The target is a bacterial toxin, possibly a single domain of it.

Target sequence: MKVKYFDWNREKSVLLKKKRGVSFEELVNVIIEGGLLDIIDHPNKEKFSNQQVFVIEFDDYIYLIPFVEDKEKYFLKTLYPSRKMTKIYLIERRKK

Starting binder: MEEVREAIRAFERRERRAIDAFARRVRASRGRPSRRDIYLALLGLRQAVVLLRRDLEEIARRQ

Co-folded model of the target and the binder:
Amino acid sequence: MKVKYFDWNREKSVLLKKKRGVSFEELVNVIIEGGLLDIIDHPNKEKFSNQQVFVIEFDDYIYLIPFVEDKEKYFLKTLYPSRKMTKIYLIERRKK
Amino acid sequence: MEEVREAIRAFERRERRAIDAFARRVRASRGRPSRRDIYLALLGLRQAVVLLRRDLEEIARRQ
Repeated sequence: MKVKYFDWNREKSVLLKKKRGVSFEELVNVIIEGGLLDIIDHPNKEKFSNQQVFVIEFDDYIYLIPFVEDKEKYFLKTLYPSRKMTKIYLIERRKK
Repeated sequence: MEEVREAIRAFERRERRAIDAFARRVRASRGRPSRRDIYLALLGLRQAVVLLRRDLEEIARRQ
């Protein structure tokens, strides 16, 4: 069992907090507290074939974090909310 | 020196957050935390240490 940690570009996290109201650290806290729902392949496989995406429930919404992975860590690339995935994970799947 | 104190305070908040999250899972499981609960606790503590290291490296780089 390996306990990989999360890392990211610090300046990018500051920018995302300003632009989208949420930083990488805030979503990592959600993962640590058990809010990671899924890990999926990046939908744009032609451009981002080596990236996967964390699917995270935060504040009644789904946030997606594309990341790359090495032996020690997940390196987070960006974050964004997703209306489509909110419908899928928080509405459609919870009906079952 | 104030930057170092701020890094220590941030570490203490992150550590407490991770410990409190695990304590909640221990209570919810009636004292029998799952392997996932234990994994998340270790992840949270490791993350706190990694971020402290990163803060200290940045402080050293600026000085």

All structures and outcomes here are computed predictions, and none comes from an experiment.

Is Leu40Phe a swap I'd regret ordering? The binder's Leu40, on helix 2, rests against target Ile32.

Prediction: No, binding improves, and this candidate becomes the incumbent. Phe40 lies against target Ile31 and Leu36 instead, while binder Arg36 gains a hydrogen bond to the Leu36 backbone. The larger ring probably covers this hydrophobic patch better.

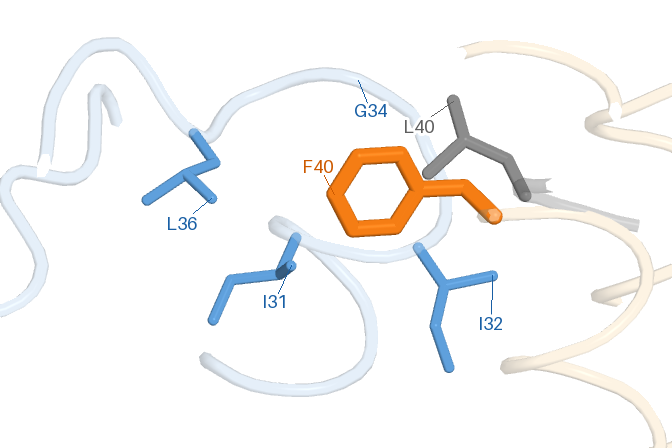
Leu40Phe, with the old side chain gray, the new one orange, and target Ile31, Ile32 and Leu36 blue. Dashes in these pictures mark polar contacts in a single prediction; some don't hold up in repeat predictions, and the text doesn't count them.

Does Arg14Lys/Arg17Gln push affinity up or down? On binder helix 1, Arg14 forms a salt bridge with target Glu25, while Arg17 pairs with target Glu33 and leans on Asn29.

Prediction: Down, sharply. Lys14 finds no lasting partner, and Gln17 only grazes Asn29. Losing the salt bridges to this acidic face is the likely cause, though neither swap is tested alone.

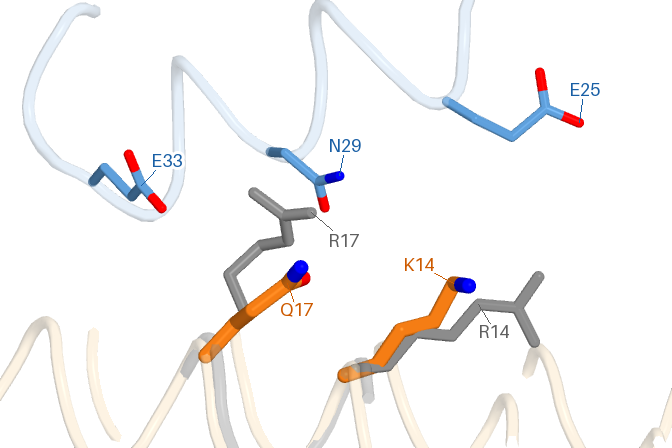
Arg14Lys/Arg17Gln beside target Glu25, Asn29 and Glu33.

Would replacing the incumbent with Ala21Lys/Arg46Met improve our hit? Binder Ala21, on helix 1, touches target Glu33. On helix 2, Arg46 hydrogen-bonds to the backbone of target Val3, lies against Tyr5 and pairs with Glu72.

Prediction: No, a setback. Lys21 still touches Glu33, and Met46 rests on Val3 and Tyr5 without arginine's polar interactions. Their loss may be the cost, but the lysine could contribute.

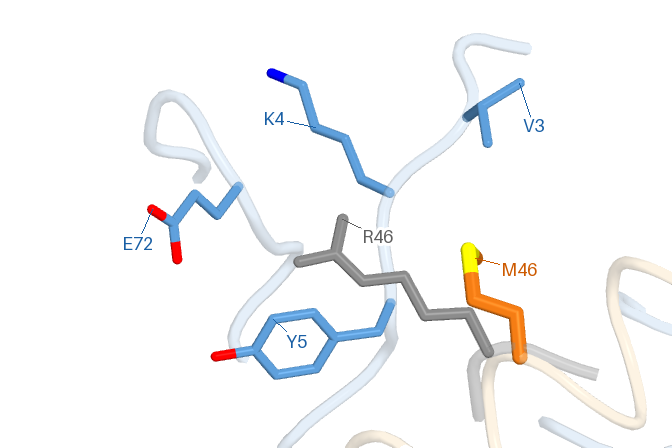
Arg46Met among target Val3, Tyr5 and Glu72.

Would I regret ordering Gln47Arg? Binder Gln47, on helix 2, hydrogen-bonds to the backbone of target Phe6 and nestles against Phe6 and Val28.

Prediction: Probably; binding gets far worse. The candidate cannot be placed on the target with confidence, so its contacts are unknown. A long, charged side chain may not fit this snug, largely nonpolar site.

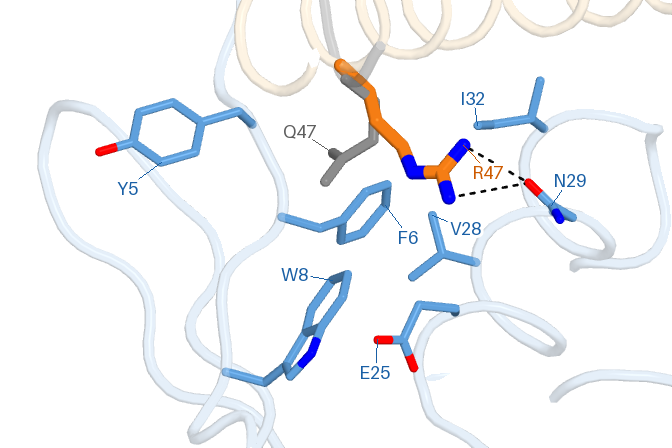
Gln47Arg with target Phe6, Trp8, Val28 and Ile32.

Which way does Arg36Tyr/Leu51Glu move affinity? On binder helix 2, Arg36 bonds to the backbone of target Leu36, and Leu51 sits against target Trp8.

Prediction: Neither direction, it seems, and the incumbent stays. Tyr36 makes no stable contact. Glu51 remains against Trp8 and adds a salt bridge with target Arg10, while binder Arg14 loses its bridge to target Glu25. Gains and losses may cancel.

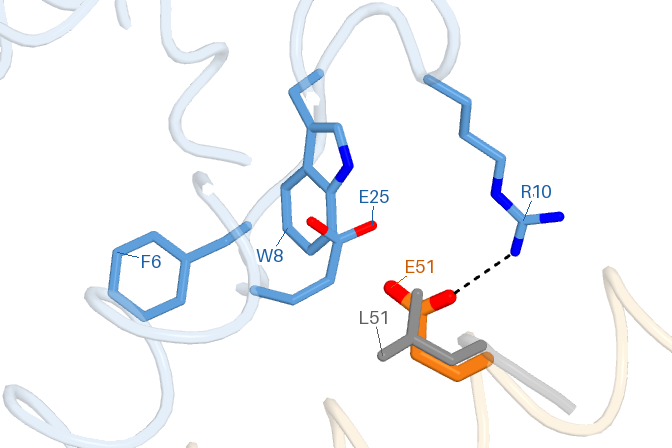
Leu51Glu near target Trp8, Arg10 and Glu25.

Would Ala21Lys/Leu51Asn improve on the incumbent? Binder Ala21 contacts target Glu33, and binder Leu51 contacts target Trp8.

Prediction: No, a large setback. Lys21 adds hydrogen bonds to the backbone of target Ile32 and Glu33, but Asn51 scarcely reaches Trp8. Uncovering the tryptophan plausibly outweighs the new bonds, although the pairing leaves the blame uncertain.

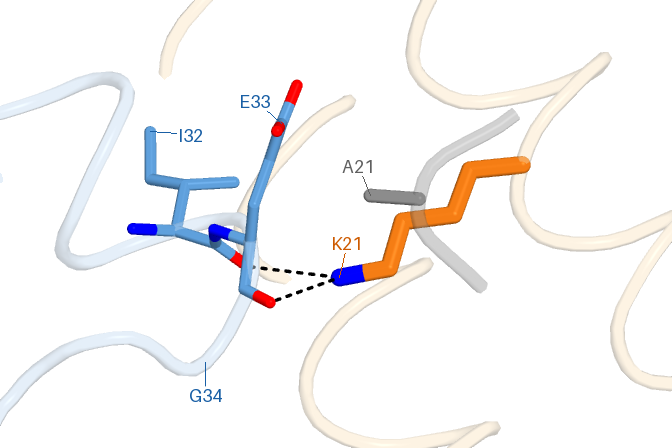
Ala21Lys beside target Ile32, Glu33 and Gly34.

Is Phe40Tyr something I'd regret, binding-wise? The binder's Phe40 covers target Ile31 and Leu36.

Prediction: Probably; binding weakens. Tyr40 leaves those residues for target Ile32, and binder Arg36 loses its bond to the Leu36 backbone. The added hydroxyl seems poorly suited to this greasy patch and may displace the ring.

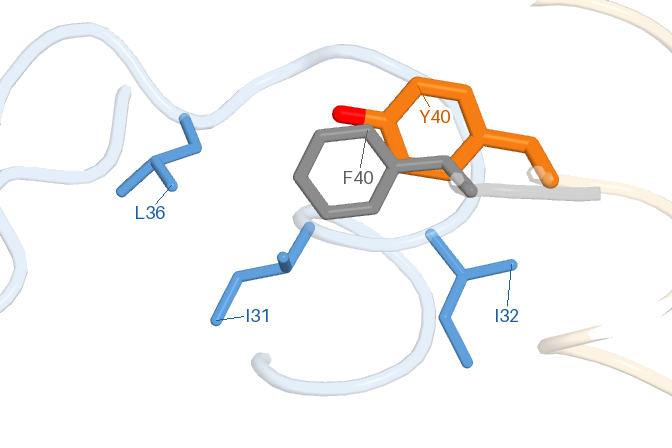
Phe40Tyr with target Ile31, Ile32 and Leu36.

Does Arg25Lys raise or lower affinity? From binder helix 1, Arg25 hydrogen-bonds to the backbone of target Ile32 and Glu33.

Prediction: It raises it, and the swap is carried forward. Lys25 keeps the bond to Ile32, and binder Leu43 gains contact with target Lys4. A positive group suits the exposed carbonyls at the end of a target helix, but the contacts do not explain why lysine does better.

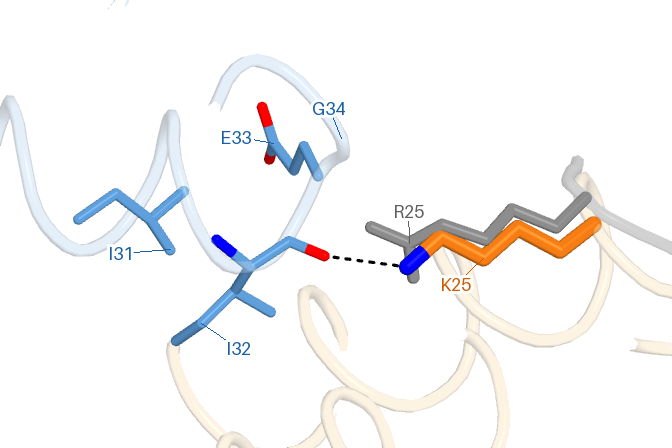
Arg25Lys near target Ile32, Glu33 and Gly34.

Would trading the incumbent for Arg14Tyr/Lys25Leu improve our hit? Binder Arg14 pairs with target Glu25, and binder Lys25 bonds to the backbone of target Ile32.

Prediction: No, a severe setback, with no reliable binding arrangement. Both swaps remove positive charge, and leucine's side chain cannot donate a hydrogen bond, so helix 1 may lose its hold.

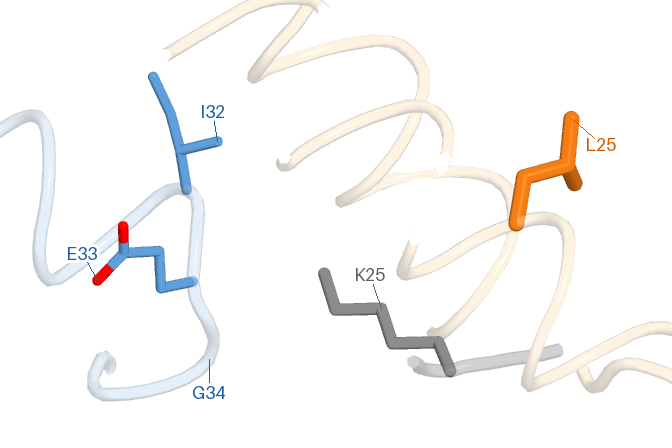
Lys25Leu, with the candidate laid onto the earlier design's pose, beside target Ile32, Glu33 and Gly34.

Would I be sorry to order Arg24Lys/Gln47Ser? Binder Arg24, on helix 1, just brushes target Glu33. Binder Gln47 fits against target Phe6 and Val28 and bonds to the Phe6 backbone.

Prediction: Probably; binding gets worse. Lys24 has no steady partner. Ser47 preserves the backbone bond but loses the close fit against Phe6 and Val28. Serine may be too small, though its effect is not isolated.

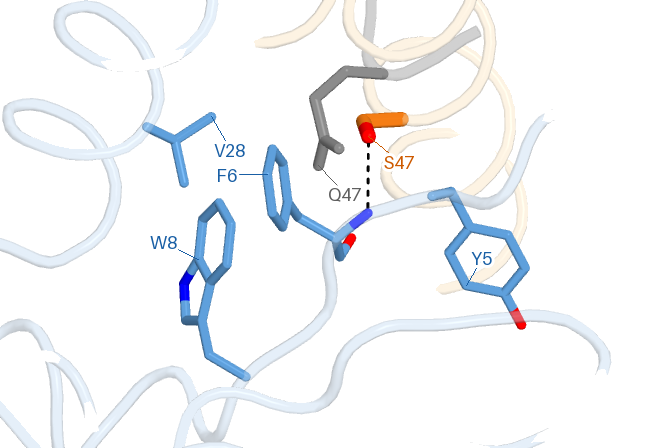
Gln47Ser among target Phe6, Trp8 and Val28.

Does Ala18Phe/Ala41Phe send affinity up or down? Binder Ala18, on helix 1, hardly reaches target Ile32, and Ala41, on helix 2, has no regular target contact.

Prediction: Up, and both swaps join the incumbent. Phe18 settles against target Asn29 and Ile32, and binder Phe40 and Gln47 now also meet Ile32. Phe41 stays out of the interface. Filling the space around Ile32 is the likely benefit, but an indirect contribution from Phe41 cannot be excluded.

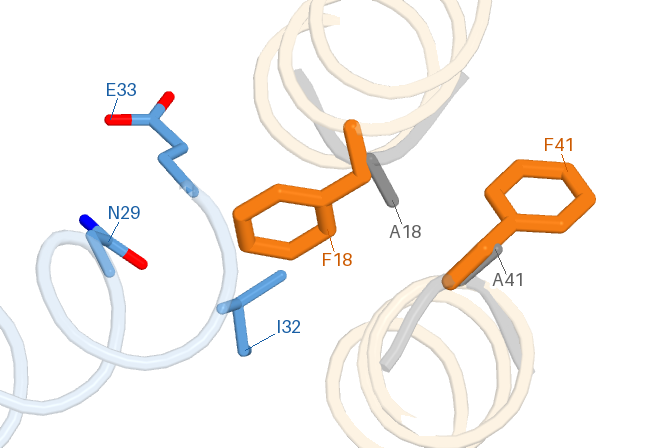
Ala18Phe/Ala41Phe with target Asn29, Ile32 and Glu33.

Would switching to Tyr39Phe/Leu51Val give a better hit? On binder helix 2, Tyr39 lies against target Met1 and Val3 and hydrogen-bonds to Tyr74 and the Lys4 backbone. Binder Leu51 now touches target Trp8 and Glu25.

Prediction: No, a major setback. Phe39 retains only Met1, and Val51 loses steady contact with the target. The missing hydroxyl and the shorter, branched side chain, which also favors helices less, could both contribute.

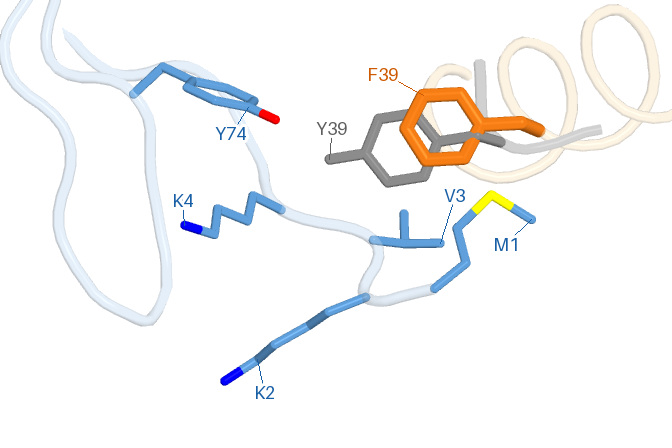
Tyr39Phe near target Met1, Val3, Lys4 and Tyr74.

Is Arg46Leu an order I'd regret? Binder Arg46 engages the target's Val3 backbone, Tyr5 and Glu72.

Prediction: Probably; binding falls steeply. Leu46 only skims Val3, and several helix 1 contacts with target Asn29 and Glu33 disappear. A shorter, nonpolar side chain apparently supplies neither the reach nor the hydrogen bond this site favors.

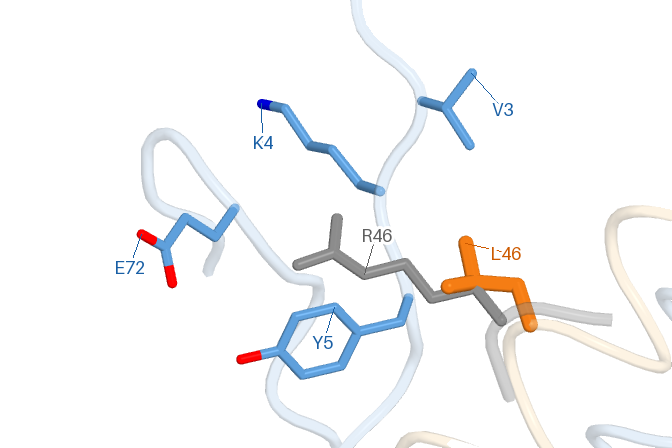
Arg46Leu beside target Val3, Tyr5 and Glu72.

In which direction does Phe40Glu push affinity? Binder Phe40 now spans target Ile31, Ile32 and Leu36.

Prediction: Down, by a lot. Glu40 abandons the hydrophobic patch and lies against target Glu33. Losing nonpolar coverage probably hurts, and bringing like charges together may add to the cost.

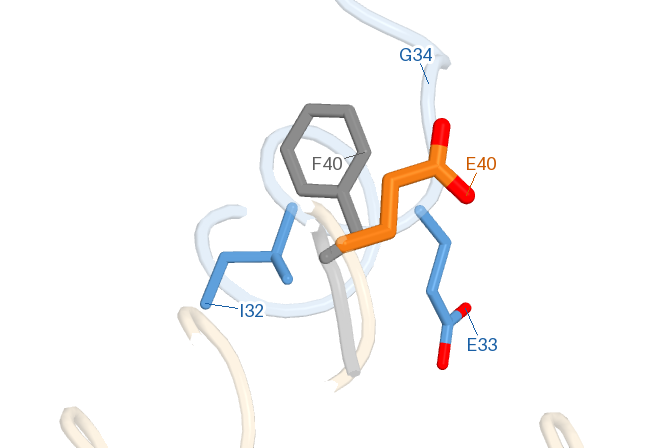
Phe40Glu, with the old binder laid onto the new pose, near target Ile32, Glu33 and Gly34.

Would Arg14Gln be a step up from the incumbent? Binder Arg14 forms a salt bridge with target Glu25.

Prediction: No, a step back. Gln14 hydrogen-bonds to target Asn29 instead, and binder Phe40 slips off target Ile32. A neutral hydrogen bond seems an incomplete substitute for arginine's long reach to the acid.

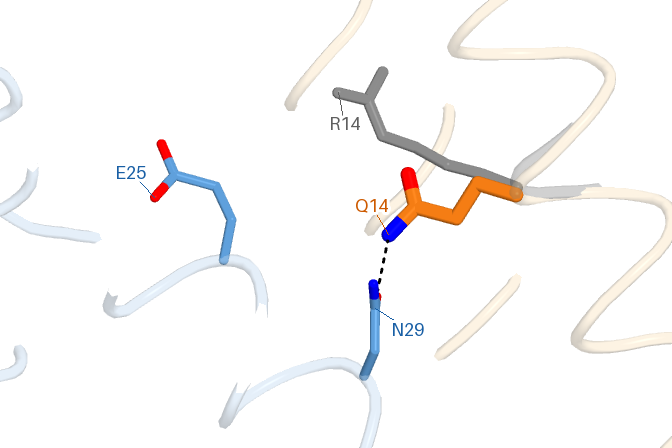
Arg14Gln with target Glu25 and Asn29.

Would I regret choosing Arg46Lys? Binder Arg46 bonds to the target's Val3 backbone, rests on Tyr5 and pairs with Glu72.

Prediction: Not really; binding is about unchanged, and the incumbent keeps its arginine. Lys46 holds the backbone bond and touches Val3 and Tyr5, without the Glu72 salt bridge. That bridge therefore looks less important than a long, positive side chain reaching the backbone.

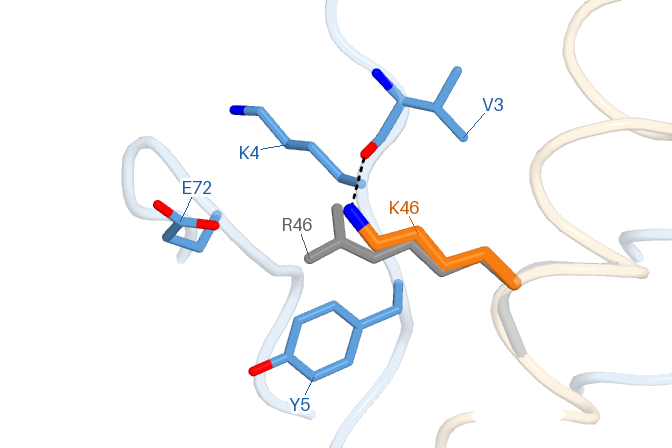
Arg46Lys among target Val3, Tyr5 and Glu72.

Does Phe40Ile/Arg54Gln move affinity up or down? Binder Phe40 covers target Ile31, Ile32 and Leu36, while Arg54, farther along helix 2, pairs with target Asp7.

Prediction: Down. Ile40 reaches only Ile32, and Gln54 replaces the salt bridge with a hydrogen bond to Asp7. Reduced coverage and lost charge attraction may each play a part.

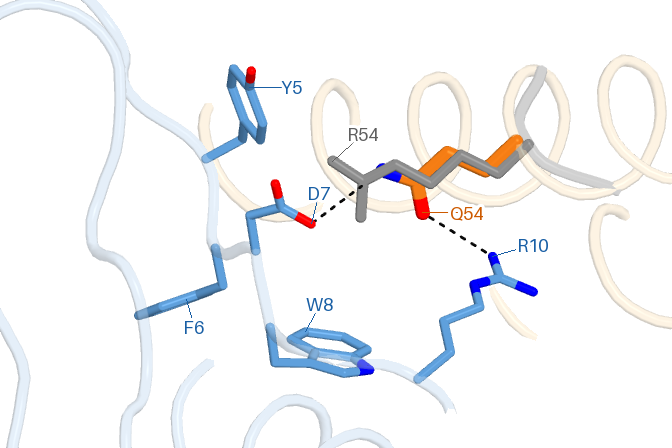
Arg54Gln near target Asp7, Trp8 and Arg10.

The best design overall carries Ala18Phe/Arg25Lys/Leu40Phe/Ala41Phe. It is predicted to bind far better than the starting binder, with a confidently modelled interface.

Final binder: MEEVREAIRAFERRERRFIDAFARKVRASRGRPSRRDIYFFLLGLRQAVVLLRRDLEEIARRQ

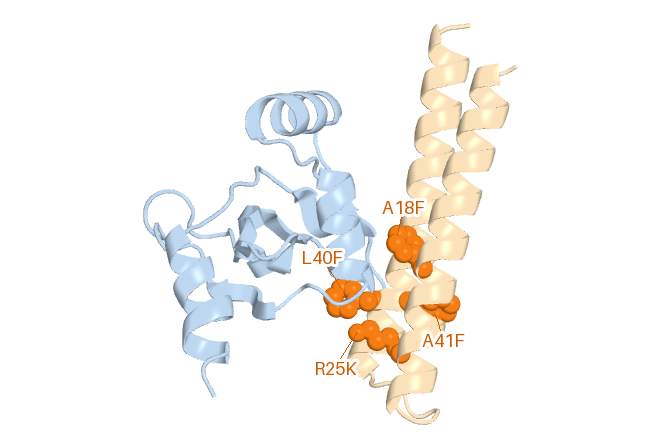
The final complex, with the target pale blue, the binder pale orange and the changed side chains as orange spheres.

The predictions favor a binder that covers the target's hydrophobic Ile31, Ile32 and Leu36. Phenylalanine is the best residue tried at binder position 40, where tyrosine and glutamate both lose ground. Phenylalanine at 18 appears to extend that coverage, though it is only tested together with Phe41.

Along binder helix 2, they favor side chains that reach the backbone near the target's N-terminus: tyrosine at 39, arginine or lysine at 46, and glutamine at 47. Leucine at 46 and arginine at 47 are choices to avoid. Position 51 seems to need enough length to meet target Trp8, as leucine and glutamate do, although the evidence at 39 and 51 comes from paired swaps.

Around this core, the predictions favor positive charge: arginine at binder position 14 facing target Glu25, lysine at binder position 25 near the end of the target helix, and, less certainly, arginines at 17 and 54 facing target Glu33 and Asp7. Every candidate that removes one of these charged side chains is predicted to bind less well.